# Substitutions in a minibinder against the major head protein

Target, the major head protein (possibly a single domain): MKVTYREFGSGINVVSNEHFVAIPYHVDFSKVTEIAYGEVKVVKAGTPMAKNGIKATVTEGKSNAIGILMHDVYDDNPNTSLIVHGFVDKTKAEKNTGETYDEATLAALPMIQLL

Starting minibinder, 65 residues: SKEEYLRMWREIPPEYYDQIAEILEYNLENQPDPGDAEILRRAIEALRNGEFEEFYEYLRRYGFQ

The site centred on a target strand running from Val21 to His26. The binder's first helix lay against target His19, Phe20, Val21 and His85. Its second helix crossed target Ile23 and Pro24 and reached the target's Lys51–Gly53 loop, while its fourth helix and tail also met Pro24.

All structures and binding outcomes here were computed from models of the complex, not measured. Each step was made on the best design so far, called the incumbent, and compared with it.

## The central strand and the His19–His85 patch

Step 1 was N27T. Binder Asn27, in helix 2, had hydrogen-bonded to the backbone of target Pro24 and His26 and rested against Pro24 and Tyr25. The variant ranked higher and became the incumbent. Threonine kept all but the His26 bond, and binder Gln31 gained a hydrogen bond to target Asn79. A compact side chain offering both a hydroxyl and a methyl group may suit this stretch of strand.

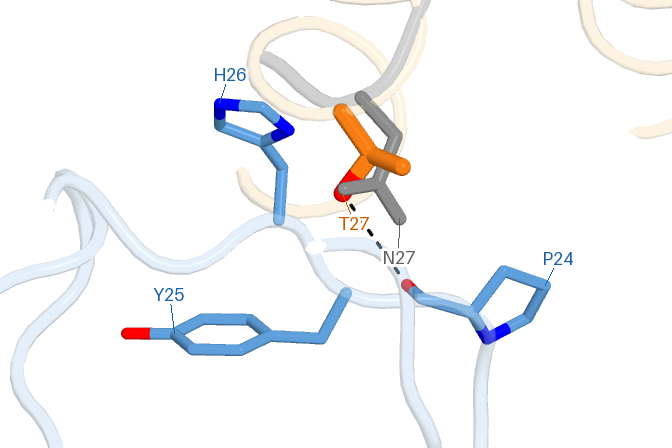
N27T beside target Pro24, Tyr25 and His26, with the old side chain gray, the new one orange and target residues blue. In every panel, a dashed line is a polar contact in that particular model; the discussion ignores those that don't recur across predictions.

Step 2, T27M, replaced that threonine, the partner of target Pro24 and Tyr25. The result was a poorer predicted binder. Methionine reached further, to target His26 and Asn79, but the bond to Pro24 and the one from binder Gln31 were lost. The longer chain probably fitted less well despite touching more.

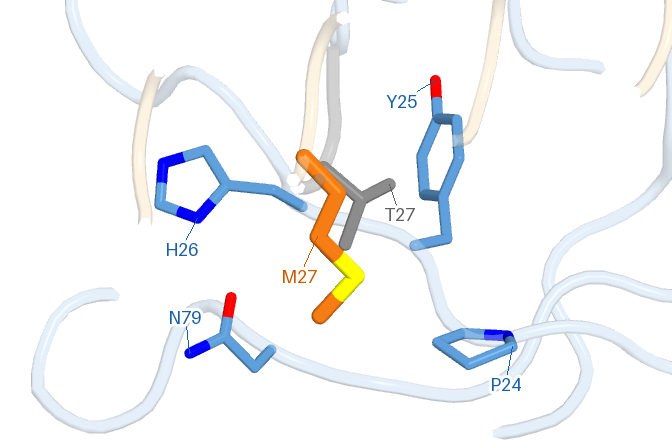
T27M with target Pro24, Tyr25, His26 and Asn79.

Step 3 combined R7Y, M8F, P13R and L24F. On the target, the original residues had respectively grazed His19; covered His19, Phe20 and His85; met Met111; and lain against Ile23 and Pro24. The combination ranked far lower. Binder Tyr7 found no lasting partner and Phe8 kept only target His19, while the other two retained their neighbours. This step alone could not assign the blame.

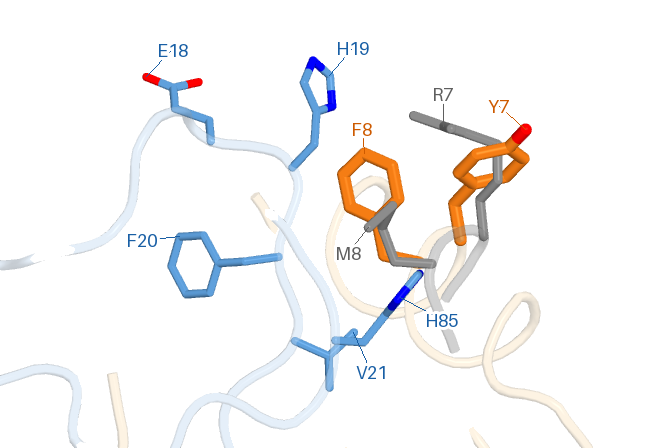
M8F and R7Y near target His19, Phe20, Val21 and His85.

Step 4, E11D, shortened binder Glu11, which had hydrogen-bonded to target His85. The ranking hardly moved, and glutamate stayed. Aspartate touched His85 without the bond, suggesting that the bond contributed little here.

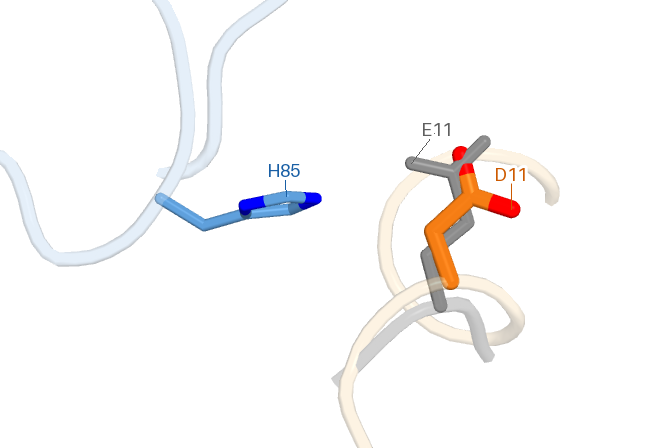
E11D next to target His85.

Step 5 made R7Y alone, where arginine had only brushed target His19. The variant was level with the incumbent and was not kept. Tyrosine again made no persistent contact, so it was an unlikely cause of the drop in step 3.

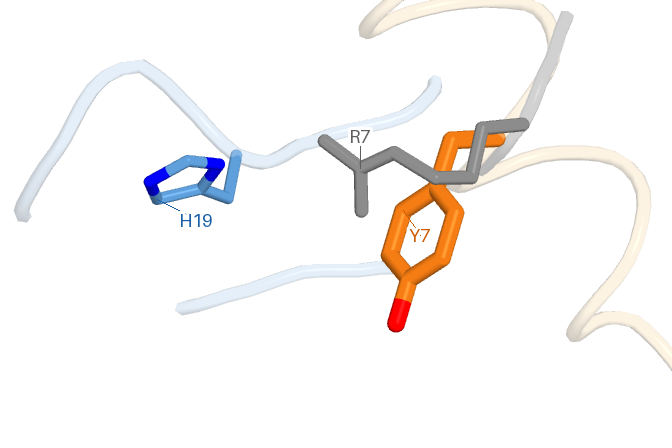
R7Y next to target His19.

## Along helix 2

Step 6 made Y26N, T27I, Q31N and Q65S. Binder Tyr26 had lain against target His26, Asn52 and Gly53, bonding to the backbone of the first two. Binder Thr27 and Gln31 had bonded to target Pro24 and Asn79, and binder Gln65 had no regular partner. Predicted binding was essentially unchanged, and the incumbent stood. All those hydrogen bonds disappeared, though isoleucine still covered target Pro24 and Tyr25, and binder Met8 reached target Val21. Isoleucine branches like threonine, so shape may matter more than bonding at position 27, although offsetting effects could not be excluded.

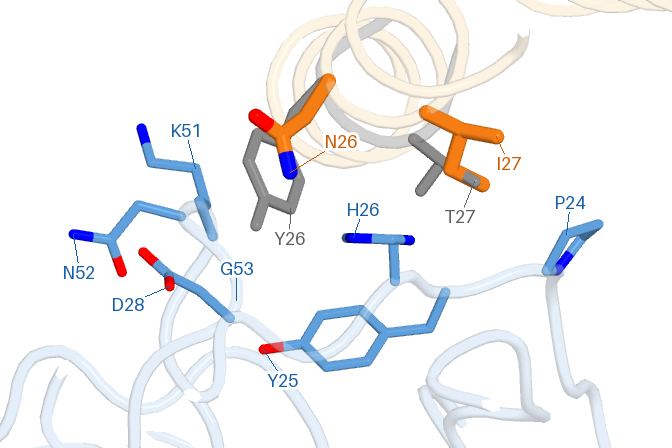
Y26N and T27I with target Pro24 to His26 and Lys51 to Gly53.

Step 7 was L24F alone, at the binder leucine seated on target Ile23 and Pro24. It was expected to be a much weaker binder. Phenylalanine touched the same pair, so the contacts did not explain the loss; perhaps the ring was too bulky for the space. This substitution could have accounted for much of step 3.

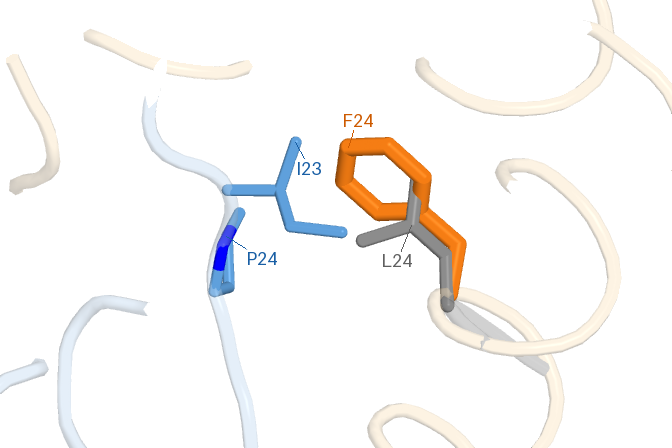
L24F against target Ile23 and Pro24.

Step 8 joined Y5L, Y26L, Q31L and F64K. Binder Tyr5 had touched target Val21 and bonded to the Ala22 backbone, while binder Phe64 had covered target Ala22, Ile23, Pro24 and Ser81. Binder Tyr26 and Gln31 had the partners described in step 6. The variant was inferior by the score. The three leucines only skimmed the target, and lysine held no stable contact. Losing the aromatic cover over the strand was a plausible cause, but no substitution was isolated.

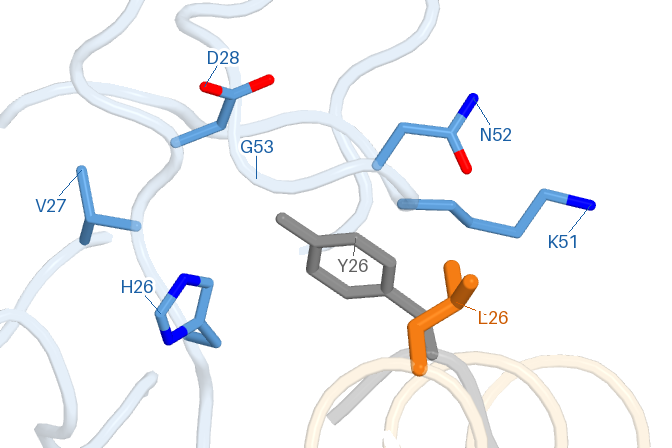
Y26L near target His26, Lys51, Asn52 and Gly53.

Step 9, E22S, replaced the binder glutamate that formed a salt bridge with target Lys51. It ranked about equally and was set aside. Serine scarcely reached the lysine. Salt bridges exposed to water often yield little net energy, which may have been the case here.

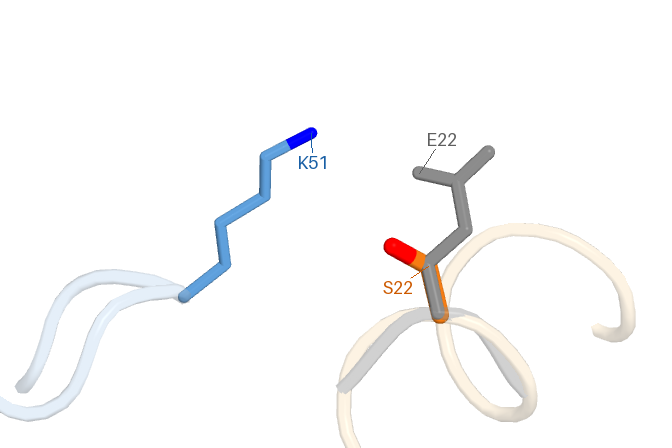
E22S beside target Lys51.

Step 10 was I20L, at a binder residue resting on target Ile23. It was expected neither to help nor to hurt, so isoleucine remained. Leucine met target Val84 instead, apparently trading one hydrophobic contact for a comparable one.

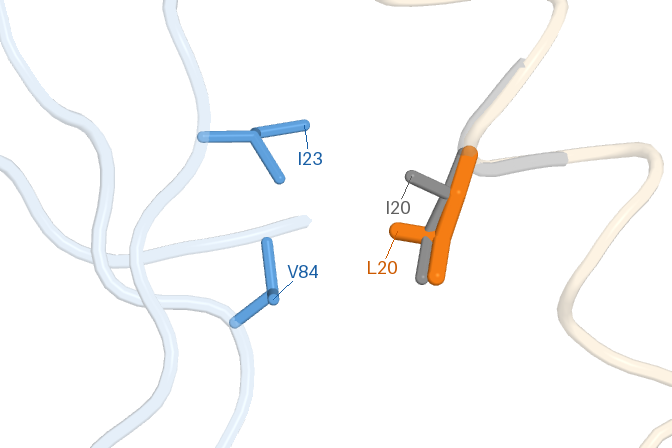
I20L with target Ile23 and Val84.

Step 11 paired Y26P with Y62I. Binder Tyr26 had spanned target His26, Asn52 and Gly53, and binder Tyr62, in helix 4, had leaned on target Pro24. The pair ranked lower. Proline barely reached target Asn52, isoleucine met target Tyr5, and binder Thr27 lost target Pro24. New contacts with the target's N-terminal residues did not compensate. Proline may have distorted helix 2, though its effect could not be separated from that of Y62I.

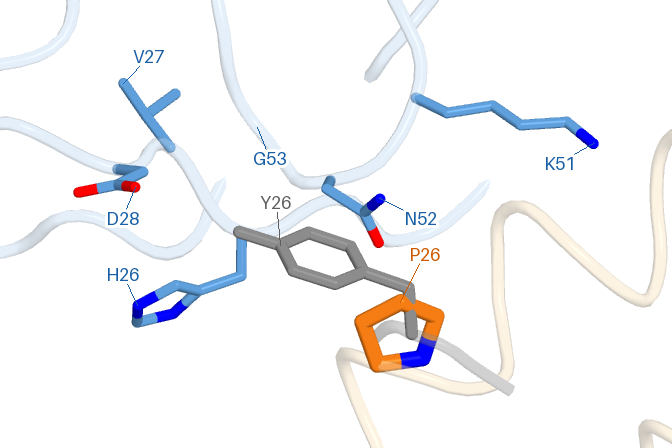
Y26P near target His26, Lys51, Asn52 and Gly53.

## The Glu18 edge and the hydrophobic centre

Step 12 made E4R in helix 1 and D36K in helix 3. Neither acidic residue had a steady target partner in the incumbent. The variant was superior by the score, and both substitutions were carried forward. Arginine lay against target Glu18 and bonded to its backbone, lysine stayed free of the target, and binder Gln31 lost its bond to target Asn79. Either the new contact or the more positive overall charge could have been responsible.

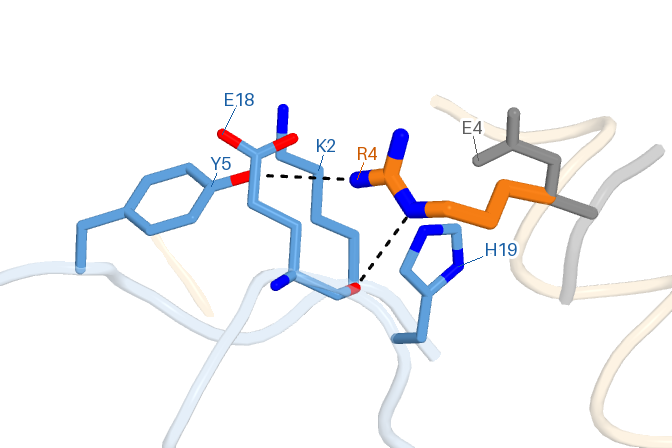
E4R with target Lys2, Tyr5, Glu18 and His19.

Step 13, L59M, changed a helix 4 leucine that touched target Pro24. This gave a better predicted binder and a new incumbent. Methionine had the same partner, while binder Arg4 and Met8 lost some packing, so the contacts offered no clear explanation. A flexible side chain might simply have settled better against the proline ring.

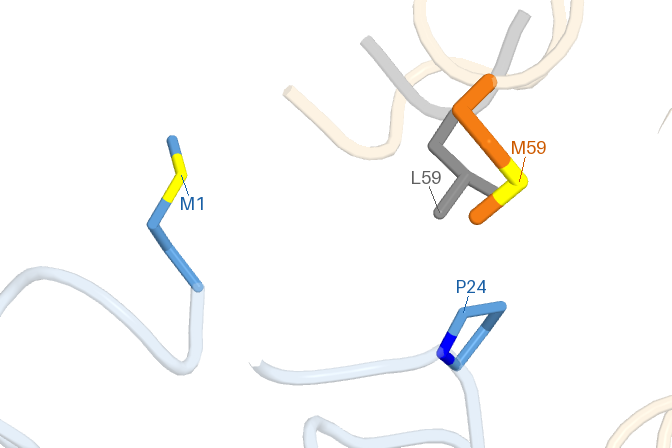
L59M with target Met1 and Pro24.

Step 14 combined M8P, E15K, I23V and N30T. Binder Met8 had touched target His19 and Phe20, and binder Glu15 had no lasting contact. The binder's Ile23 had met the target's Ile23, Tyr25 and Ile66, and binder Asn30 had met target His26. The set ranked higher, and all four were kept. Proline added target Val21, valine added target Lys51, threonine retained His26, and the new lysine remained unengaged. Binder Arg4 exchanged its backbone bond for a salt bridge with target Glu18, and binder Arg7 settled on target His19. Smaller side chains may have allowed a closer approach, but none could be credited alone.

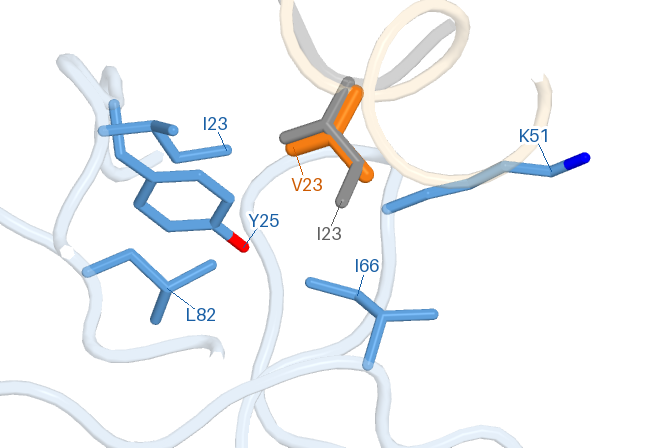
Binder I23V among target Ile23, Tyr25, Lys51, Ile66 and Leu82.

Step 15 was L24I, again at the leucine over target Ile23 and Pro24. It was expected to hurt badly. Isoleucine lost Pro24, and helix 1 shifted its contacts: binder Arg4 left target Glu18, and binder Leu6 and Trp9 replaced Arg7 and Pro8 on target His19. Since both an isomer and a larger ring fared poorly, position 24 appeared to need leucine's particular shape.

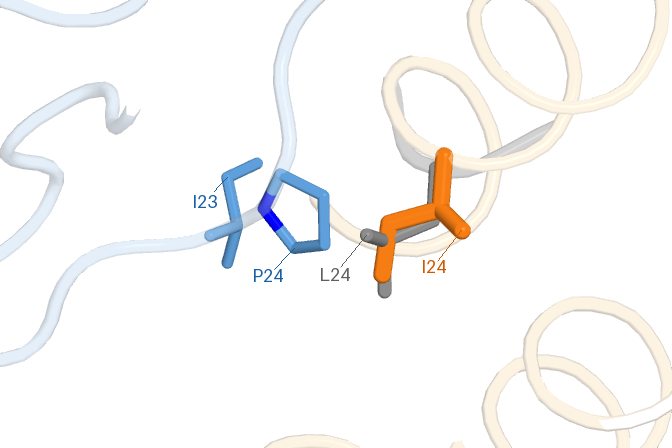
L24I against target Ile23 and Pro24.

Step 16 made R7A, E11D, I12V and P13L. On the target, the old residues had respectively touched His19; bonded to His19 and His85; nestled among Val21, His85 and Met111; and grazed Met111. The variant was far inferior by the score. Alanine and leucine made no steady contact, aspartate only brushed the histidines, and valine kept just His85. Binder Pro8 also lost target Val21. E11D alone had been neutral in an earlier incumbent, so the loss more likely reflected the wider thinning of this patch.

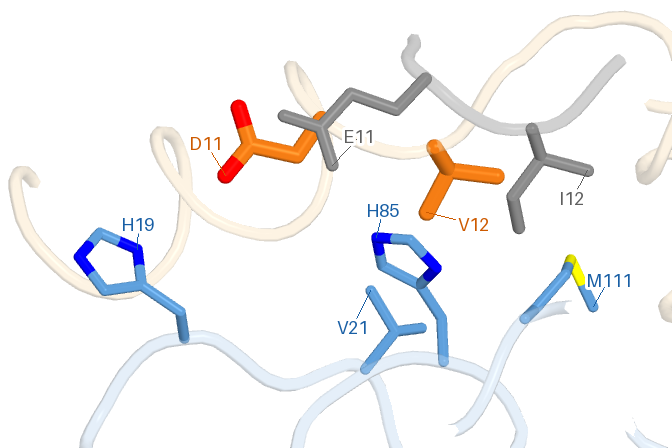
I12V and E11D with target His19, Val21, His85 and Met111.

## The whole interface

The best design came from step 14 and carried E4R, M8P, E15K, I23V, N27T, N30T, D36K and L59M. It ranked far higher than the start, and its interface was predicted with confidence.

Final sequence: SKERYLRPWREIPPKYYDQIAEVLEYTLETQPDPGKAEILRRAIEALRNGEFEEFYEYMRRYGFQ

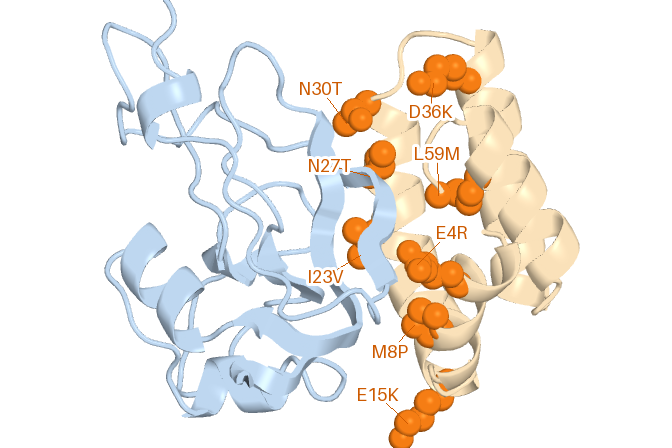
The final complex, with the target pale blue, the binder pale orange and side chains that differ from the start as orange spheres.

The predictions favored closely fitted hydrophobic cover over target Val21, Ile23 and Pro24. Binder Leu24 was the clearest requirement, surrounded by Trp9, Ile20 or Leu20, Val23, Met59, Tyr62 and Phe64. Beside them, position 27 did best with a short, branched side chain such as threonine.

At the target's Glu18, His19 and His85, the favored design presented Arg4, Arg7, Pro8, Glu11 and Ile12, though the support came from grouped substitutions. The salt bridge from binder Glu22 and the hydrogen bonds from Tyr26 appeared more dispensable. The predictions argued against reshaping Leu24 or placing methionine at 27. With less certainty about individual residues, they also disfavored proline at 26, removing several interface aromatics together, and trimming positions 7, 11 and 12 at once.